The target is the S-adenosylmethionine decarboxylase proenzyme from Verrucomicrobiota.

Target sequence: MKTLGYHTLIELCGCDPERLKRVRDVRRWMLEAARLANGTVVRAVFHGFSPWGVSGVVVIAESHLTIHTWPEHGYAAVDVFSCSARLKQAAVREYLRAALGARRVTSLRLRRGPTDDAGPVRVPGPGSPKKPRRGTPRG

Starting minibinder sequence: MDDDDRFFDADDEDNSKLFREIFMPSLKRALNALVAGRNDPRRERLAQEFLARLERIMARAPGGRITEETFRELDRAFDEFMRAQ

Here is the predicted structure of the unmutated complex.
């Protein structure tokens, strides 16, 4: 059927808290991650929250990356949404792991968009409607 | 609050759209993931109240735009949530 996009959820845990605090640093790393993923940045907006925490969006063509950080928990949540097979999502994960000093990284890839089987926000259980590819699912 | 760190500019309608359509859903997912499995009903309630507060601020935003006032309300909401944890 039609797939409107793929959504990779990346959980970065045990990060260096100092690397999660400053907008300037997080913005720089997110822009570099987009570049390494073979993305052309169209727009990027970032915001620092008091006392700490950074949220941001990087828009690339028909894709985007988001990040939200919680320095007090050493935690960052990164979303990668892509309609393009050209976006190297694994490059985002590995680069940010190193840049944020994450001790543990987990990720999950979801198929997004309206389908007859799943609905817009449902995550299928075992035997999802779309079979995993035999290749490397780590994007 | 540092103006260089602002996510939105009142003159930028595209940033307001990004906030509503990309930023807010992403924040909700991240926050729900952060509180999941903590077995802490107080923290979970605070998170839900925070998200509801953000939605109310956006519902009052004139024309769906993030004005300076809207931005300050969002920033204050976030600050108070982080202090309450």
């Amino acid at each position: 059927m039609k797939t409107l996009g793929y959504h990779t959820l990346i959980e970065l845990c045990g990060c260096d808290p100092e690397r999660l605090k400053r907008v300037r640093d997080v913005r720089r790393w997110m822009l570099e991650a987009a570049r390494l993923a073979n993305g052309t940045v169209v727009r990027a907006v970032f915001h620092g929250f008091s006392p700490w925490g950074v949220s941001g969006v990087v828009v690339i063509a028909e894709s985007h990356l988001t990040i939200h950080t919680w320095p007090e928990h050493g935690y960052a949540a990164v979303d990668v949404f892509s309609c393009s097979a050209r976006l190297k999502q694994a490059a985002v994960r590995e680069y940010l792991r190193a840049a944020l000093g994450a001790r543990r990284v987990t990720s999950l890839r979801l198929r997004r968009g309206p389908t007859d089987d799943a609905g817009p926000v449902r995550v299928p259980g075992p035997g999802s409607p779309k079979k995993p590819r035999r290749g490397t699912p780590r994007g | 609050m540092d103006d260089d760190d602002r996510f939105f500019d009142a003159d930028d309608e595209d940033n307001s759209k990004l906030f509503r359509e990309i930023f807010m859903p992403s924040l909700k997912r991240a926050l729900n993931a952060l509180v999941a499995g903590r077995n802490d009903p107080r923290r979970e309630r605070l998170a839900q109240e925070f998200l509801a507060r953000l939605e109310r601020i956006m519902a009052r935003a004139p024309g769906g735009r993030i004005t300076e006032e809207t931005f300050r309300e969002l920033d204050r909401a976030f600050d108070e949530f982080m202090r309450a944890q």

All structures and effects on binding described here are computed predictions, not laboratory measurements.

The first variant gives the binder valine in place of Asp5, which grazes target Phe46 and His47, and asparagine in place of Phe78, which rests on target Phe49. Predicted affinity is higher, and this becomes the running best. Val5 meets target Val23, while Asn78 keeps the Phe49 contact and hydrogen-bonds to the backbone of target Ser50. That bond, which a phenyl ring cannot form, may contribute to the gain.

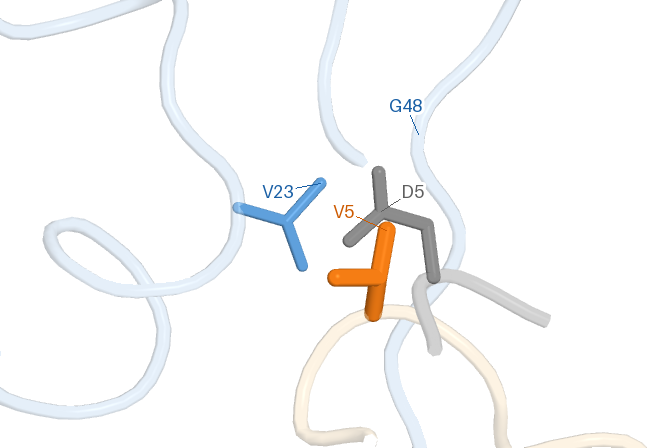
Valine (orange) in place of binder Asp5 (gray), with target Val23 and Gly48 in blue. The close-ups each come from a single predicted structure, whose polar contacts are dashed; the text goes by what most predictions agree on, which may be fewer bonds.

In the binder's first helix, tyrosine goes in place of Ile22, which touches target Val57 and His64, and histidine in place of Arg29, which touches target His7 and pairs with target Asp79. The variant ranks lower and is dropped. Tyr22 keeps the same partners, while His29 reaches only target Leu9. Either the added bulk or the lost salt bridge could be responsible.

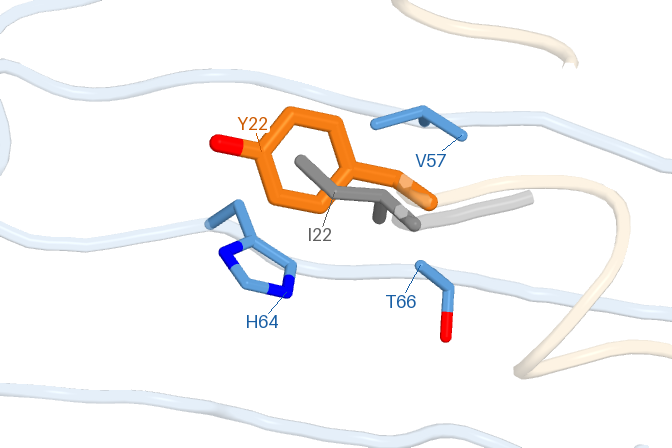
Tyrosine in place of binder Ile22, with target Val57, His64 and Thr66.

The next variant has glutamine in place of Arg29, glutamate in place of Arg38, which hydrogen-bonds to target His73, and arginine in place of the binder's own Asp79, which brushes target Ser50 and Pro51. It is more likely to bind, by the model, and all three swaps are kept. Glu38 retains the hydrogen bond and Arg79 settles against Ser50. Gln29 has no lasting partner, so the salt bridge of Arg29 appears dispensable here.

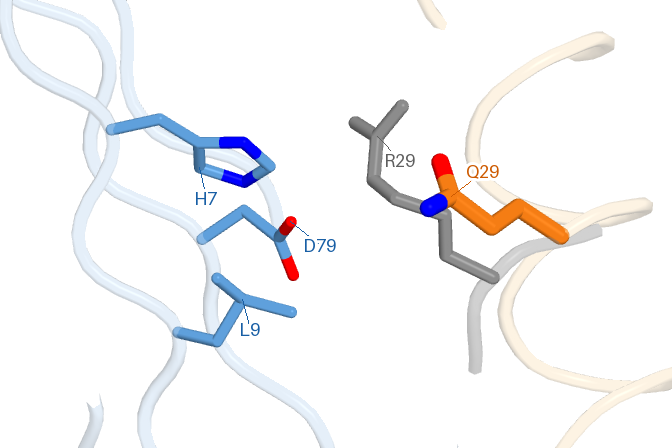
Glutamine in place of binder Arg29, with target His7, Leu9 and Asp79.

Aspartate returns in place of Val5, now bonded backbone to backbone with target Gly48, along with methionine in place of Leu31, which lies on target Trp70. Predicted affinity is essentially unchanged, and the running best stands. Both contacts survive, plausibly because the backbone bond needs no particular side chain and methionine is hydrophobic like leucine.

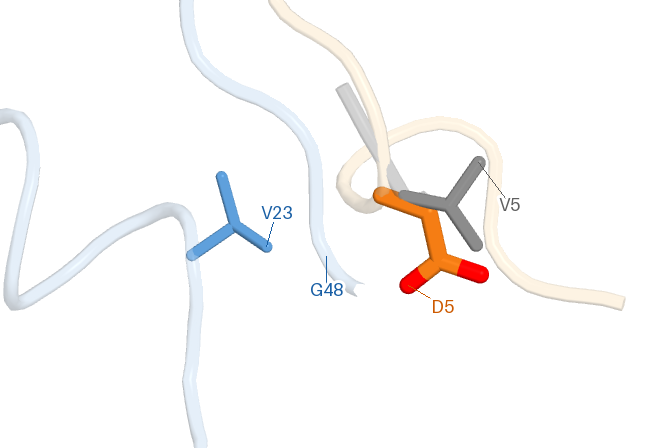
Aspartate in place of binder Val5, with target Val23 and Gly48.

Glutamine in place of Leu31 comes with serine in place of Leu34 and arginine in place of Gly37. Both leucines cover target Trp70, Leu34 also touches target His73 and Tyr75, and the glycine has no stable contact. The variant ranks far lower. Arg37 pairs with target Glu11 and reaches Tyr75, but sits near the like charge of target Arg104. Gln31 and Ser34 touch only Trp70, which binder Leu27 loses. Weaker hydrophobic cover and charge repulsion are both possible causes.

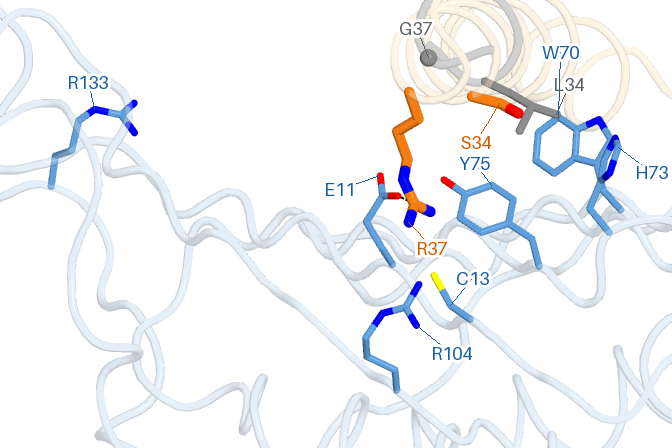
Serine in place of binder Leu34 and arginine in place of Gly37, with target Glu11, Trp70, Tyr75 and Arg104.

A single swap puts phenylalanine in place of Asp4, a binder loop residue that skims target Val23. The design is far less likely to bind, by the model, and no reliable bound arrangement emerges. The aspartate's slight contact does not explain so large an effect.

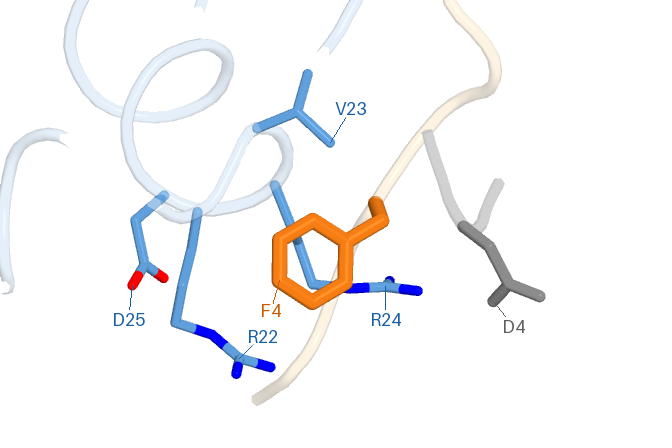
Phenylalanine in place of binder Asp4, overlaid on the earlier design's pose, with target Arg22, Val23, Arg24 and Asp25.

Another variant combines glutamine in place of Asp14, which pairs with target Arg43, tyrosine in place of Leu34 on the target's aromatic patch around Trp70, and aspartate in place of Arg79 beside target Ser50. Predicted affinity is much lower. The binder cannot be placed with confidence, leaving no new contacts to tell the three swaps apart.

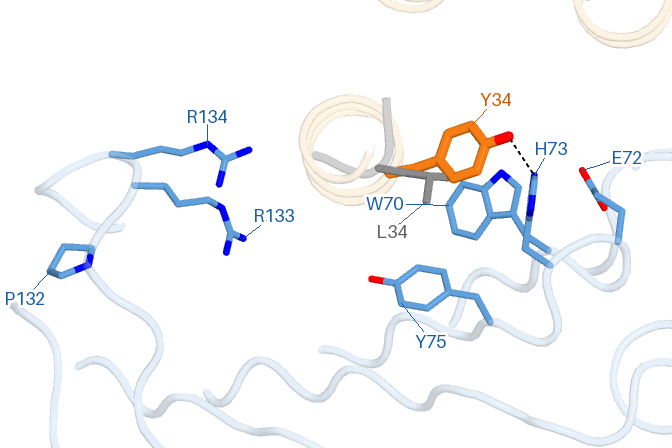
Tyrosine in place of binder Leu34, with target Trp70, His73 and Tyr75.

Phenylalanine is restored, alone, in place of Asn78, which touches target Phe49 and bonds to the Ser50 backbone. This swap is expected to reduce affinity sharply. The ring still meets Phe49, but the hydrogen bond is gone, as are distant contacts made by binder Phe7, Asp14 and Asn15. The site seems to prefer a small polar partner, suggesting that Asn78 drives the first variant's gain.

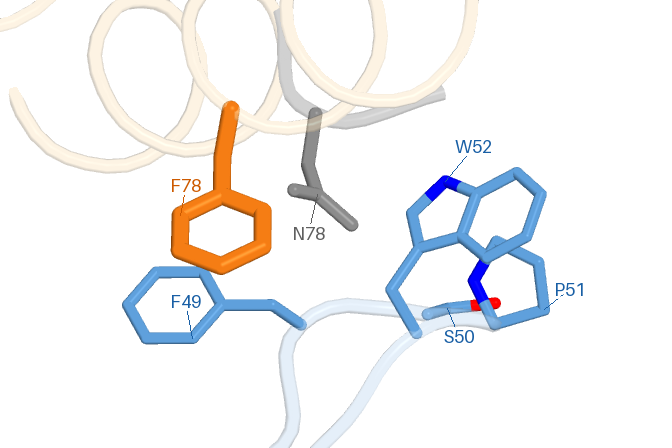
Phenylalanine in place of binder Asn78, with target Phe49, Ser50, Pro51 and Trp52.

Next comes phenylalanine in place of Leu27, which nestles among target Phe49, His68 and Trp70. The result is inferior by the score. Phe27 keeps Trp70 and His68, including a backbone hydrogen bond to the latter, but loses Phe49, and binder Asp12 loses its salt bridge to target Arg43. A flat ring probably fits this space less well than branched leucine.

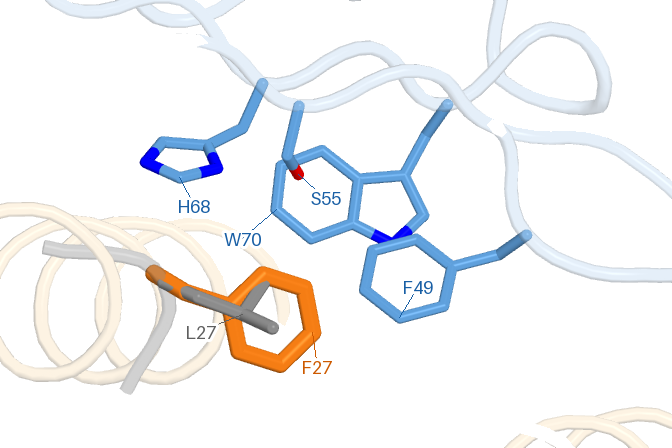
Phenylalanine in place of binder Leu27, with target Phe49, His68 and Trp70.

Glutamine in place of Phe8, which lies on target Val45 and Phe46, is paired with tryptophan in place of Phe71, which touches target His47. The variant ranks lower. Trp71 holds His47, but Gln8 finds no lasting contact, and neighboring binder Phe7 loses its backbone bond to Phe46. Phe8 may help seat the loop on the target strand, though its effect is not isolated.

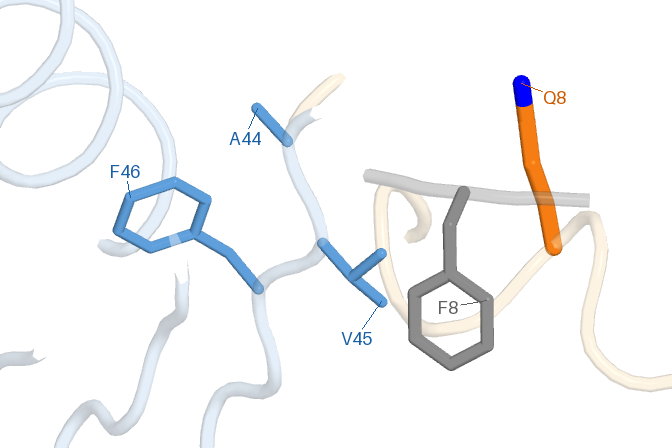
Glutamine in place of binder Phe8, with target Ala44, Val45 and Phe46.

With phenylalanine in place of Asp14, a salt-bridge partner of target Arg43, predicted affinity is lower. The ring still lies against the arginine but cannot balance its positive charge, which suggests that packing alone is a poor substitute for the carboxylate.

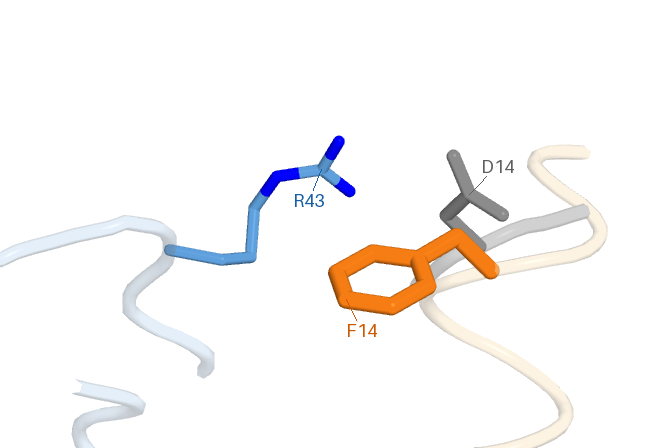
Phenylalanine in place of binder Asp14, with target Arg43.

Asparagine in place of Asp2 and tyrosine in place of Phe81 alter residues with no stable target contact, while tyrosine in place of Met82 alters one touching target Pro51 and Trp52. The combination is superior by the score and becomes the running best. Tyr82 keeps both partners and hydrogen-bonds to target Glu72. Its union of ring and hydroxyl is the likeliest benefit, although Asn2 and Tyr81, still unengaged, could act indirectly.

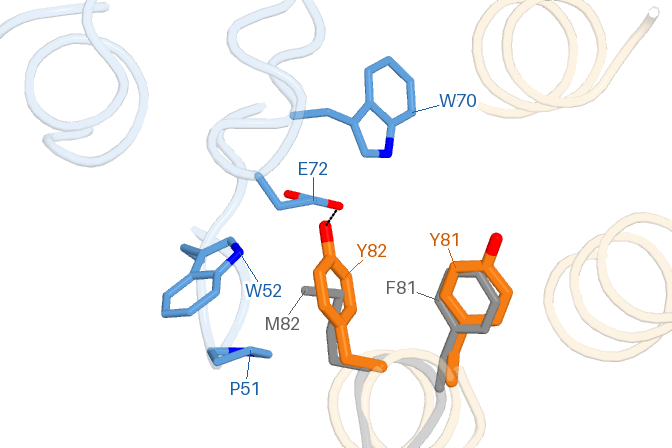
Tyrosines in place of binder Met82 and Phe81, with target Pro51, Trp52, Trp70 and Glu72.

Histidine goes in place of Arg6, which touches target His47, together with methionine in place of Leu27 and alanine in place of Leu31, both neighbors of target Trp70. The variant ranks far lower and yields no trustworthy complex. Disturbed packing over the tryptophan is a reasonable guess, but no single swap can be blamed.

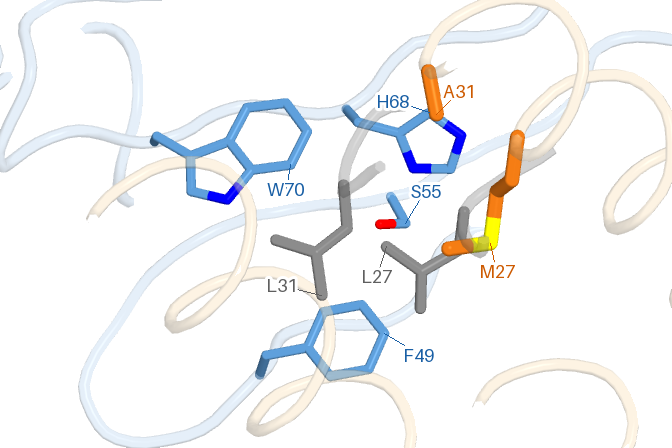
Methionine in place of binder Leu27 and alanine in place of Leu31, with target Phe49, His68 and Trp70.

Binder Phe7 lies against target Val23, Arg24 and Arg27 and shares a backbone bond with target Phe46. Asparagine in place of Phe7 is joined by asparagine in place of Leu31 and lysine in place of Leu34, both on the aromatic patch. Together they are expected to reduce affinity. Asn7 adds bonds to the target backbone at Ala44 and Phe46 but leaves Val23 and Arg24. Asn31 and Lys34 keep the leucines' partners, so the cost may lie in making three hydrophobic positions polar.

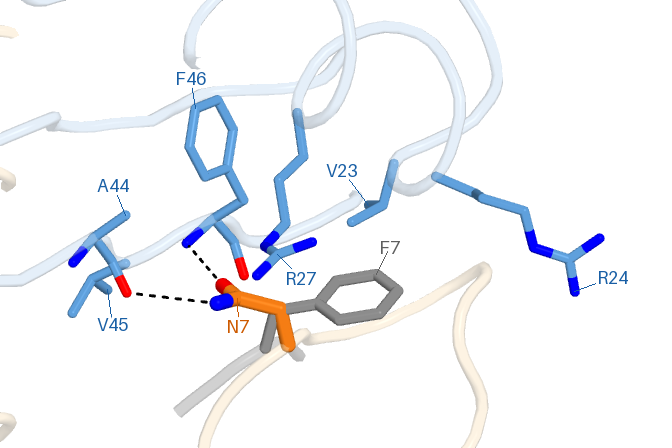
Asparagine in place of binder Phe7, with target Val23, Arg24, Arg27, Ala44 and Phe46.

Tyrosine in place of Phe7, at that same site, ranks about level with the running best and is not adopted. The ring preserves the packing and gains a hydrogen bond to target Arg24, which also pairs with binder Asp3. These polar contacts may gain little over the water they replace.

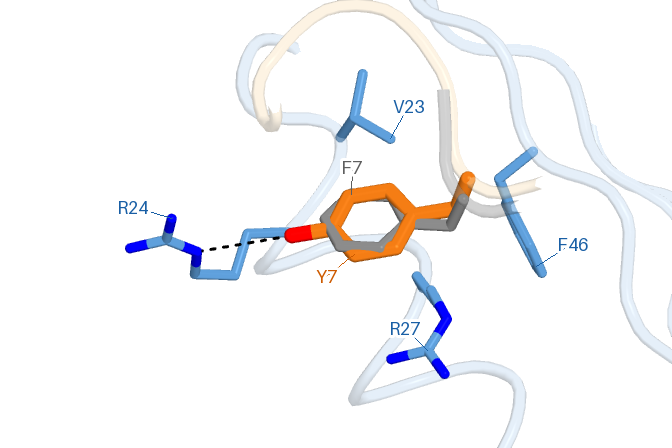
Tyrosine in place of binder Phe7, with target Val23, Arg24, Arg27 and Phe46.

Three starting residues return together: arginine in place of the unengaged Gln29, phenylalanine in place of Asn78, bonded to target Ser50, and methionine in place of Tyr82, bonded to target Glu72. Predicted affinity is far lower. Arg29 recovers its salt bridge with target Asp79, but both hydrogen bonds vanish. The recovered charge pair apparently cannot compensate, consistent with the cost of Phe78 alone.

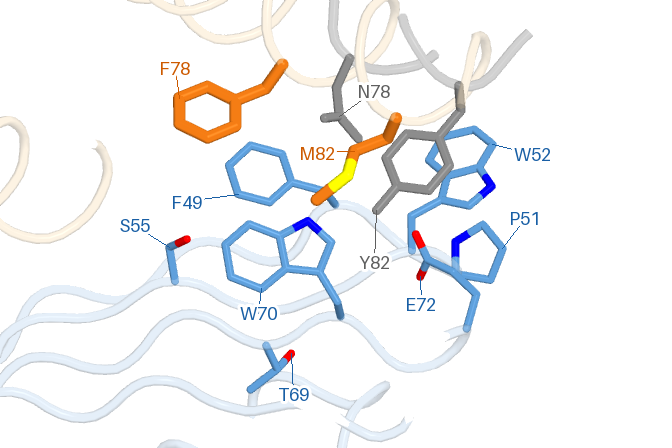
Methionine in place of binder Tyr82 and phenylalanine in place of Asn78, with target Phe49, Trp52, Trp70 and Glu72.

Isoleucine in place of Val5, now only brushing target Val23, Phe46 and His47, accompanies phenylalanine in place of Leu18, which sits among target Arg43, Val45, Val57 and Val59. The variant is markedly inferior by the score. Ile5 makes a backbone bond to target Gly48, but Phe18 loses Val45 and Val57, and binder Asp14 and Asn15 lose packing too. The larger ring may keep this end of the helix from seating.

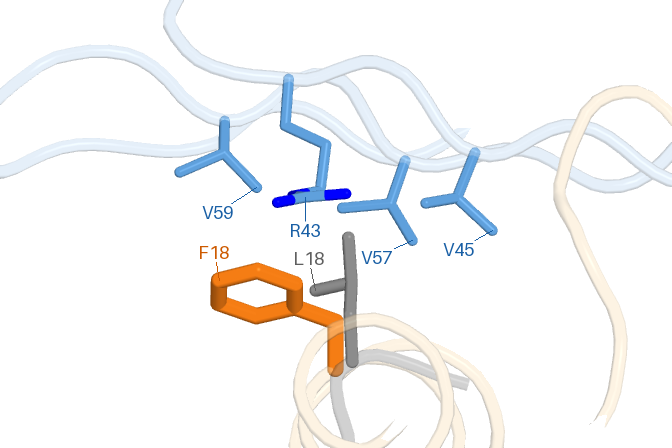
Phenylalanine in place of binder Leu18, with target Arg43, Val45, Val57 and Val59.

Phenylalanine in place of Asn15, which hydrogen-bonds to target Arg43 and touches Val45, is combined with valine in place of Leu27, amid target Phe49, His68 and Trp70. By the model, this design is much less likely to bind, and its position on the target is uncertain. Removing a polar partner of Arg43 or shortening the leucine could each matter.

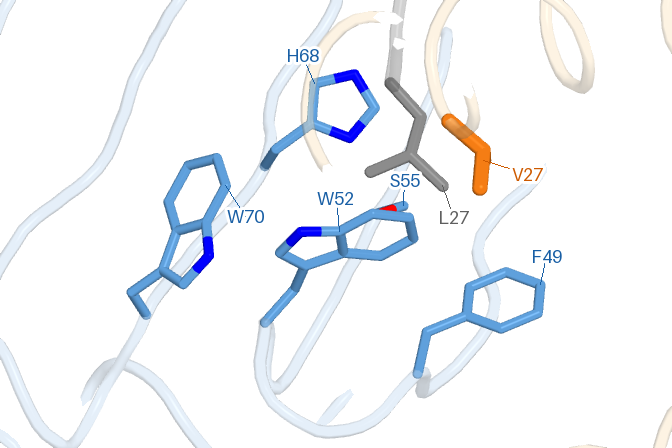
Valine in place of binder Leu27, with target Phe49, His68 and Trp70.

Aspartate in place of Asn15 changes the charge beside target Arg43 and Val45 while nearly preserving the shape. The swap is expected to enhance affinity and is kept. Asp15 still touches Val45 and now forms a salt bridge with Arg43, joining binder Asp12 and Asp14, while binder Arg6 gains a hydrogen bond to target His47. Stronger attraction to Arg43 is the likely reason.

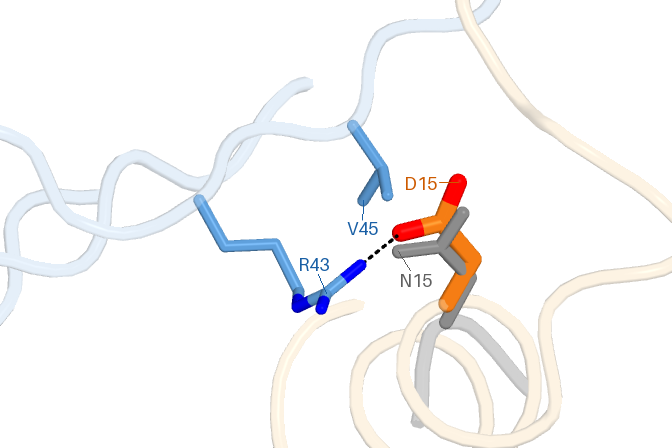
Aspartate in place of binder Asn15, with target Arg43 and Val45.

This variant is the overall best, with predicted affinity far higher than the starting design's and a confidently modelled interface. It carries Asn2, Val5, Asp15, Gln29, Glu38, Asn78, Arg79, Tyr81 and Tyr82.

Final sequence: MNDDVRFFDADDEDDSKLFREIFMPSLKQALNALVAGENDPRRERLAQEFLARLERIMARAPGGRITEETFRELDRANREYYRAQ

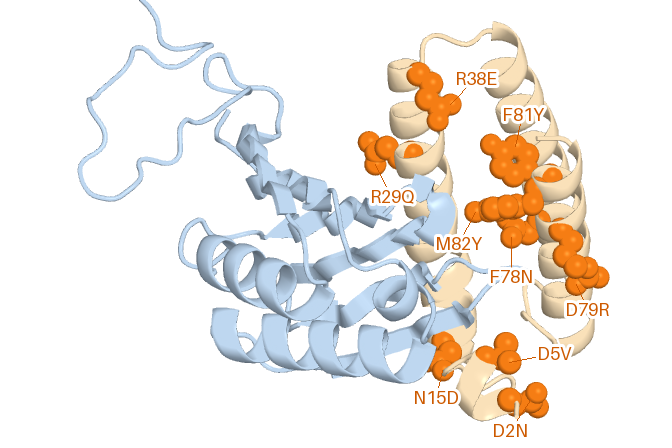
The final complex, with the target pale blue, the binder pale orange and side chains that differ from the start as orange spheres.

The predictions favor a binder whose first helix lays aliphatic side chains across the target's strands: Leu18 and Ile22 around target Val57, and Leu27, Leu31 and Leu34 on the aromatic patch of target Phe49, His68, Trp70 and Tyr75. Binder Phe23 and Ser26 also make central contacts, though neither is varied. In the binder's loop, an aromatic residue at position 7, and probably at 8, suits the surface around target Phe46.

Around this core, the predictions favor matched polar groups: acidic residues at binder positions 12, 14 and 15 for target Arg43, asparagine at 78 for the backbone of target Ser50, and probably tyrosine at 82 for target Glu72. They disfavor phenylalanine at binder positions 4, 14, 27 and 78. On the weaker evidence of combined swaps, they also disfavor aromatic rings at 18 and 22, and small or polar side chains at 31 and 34.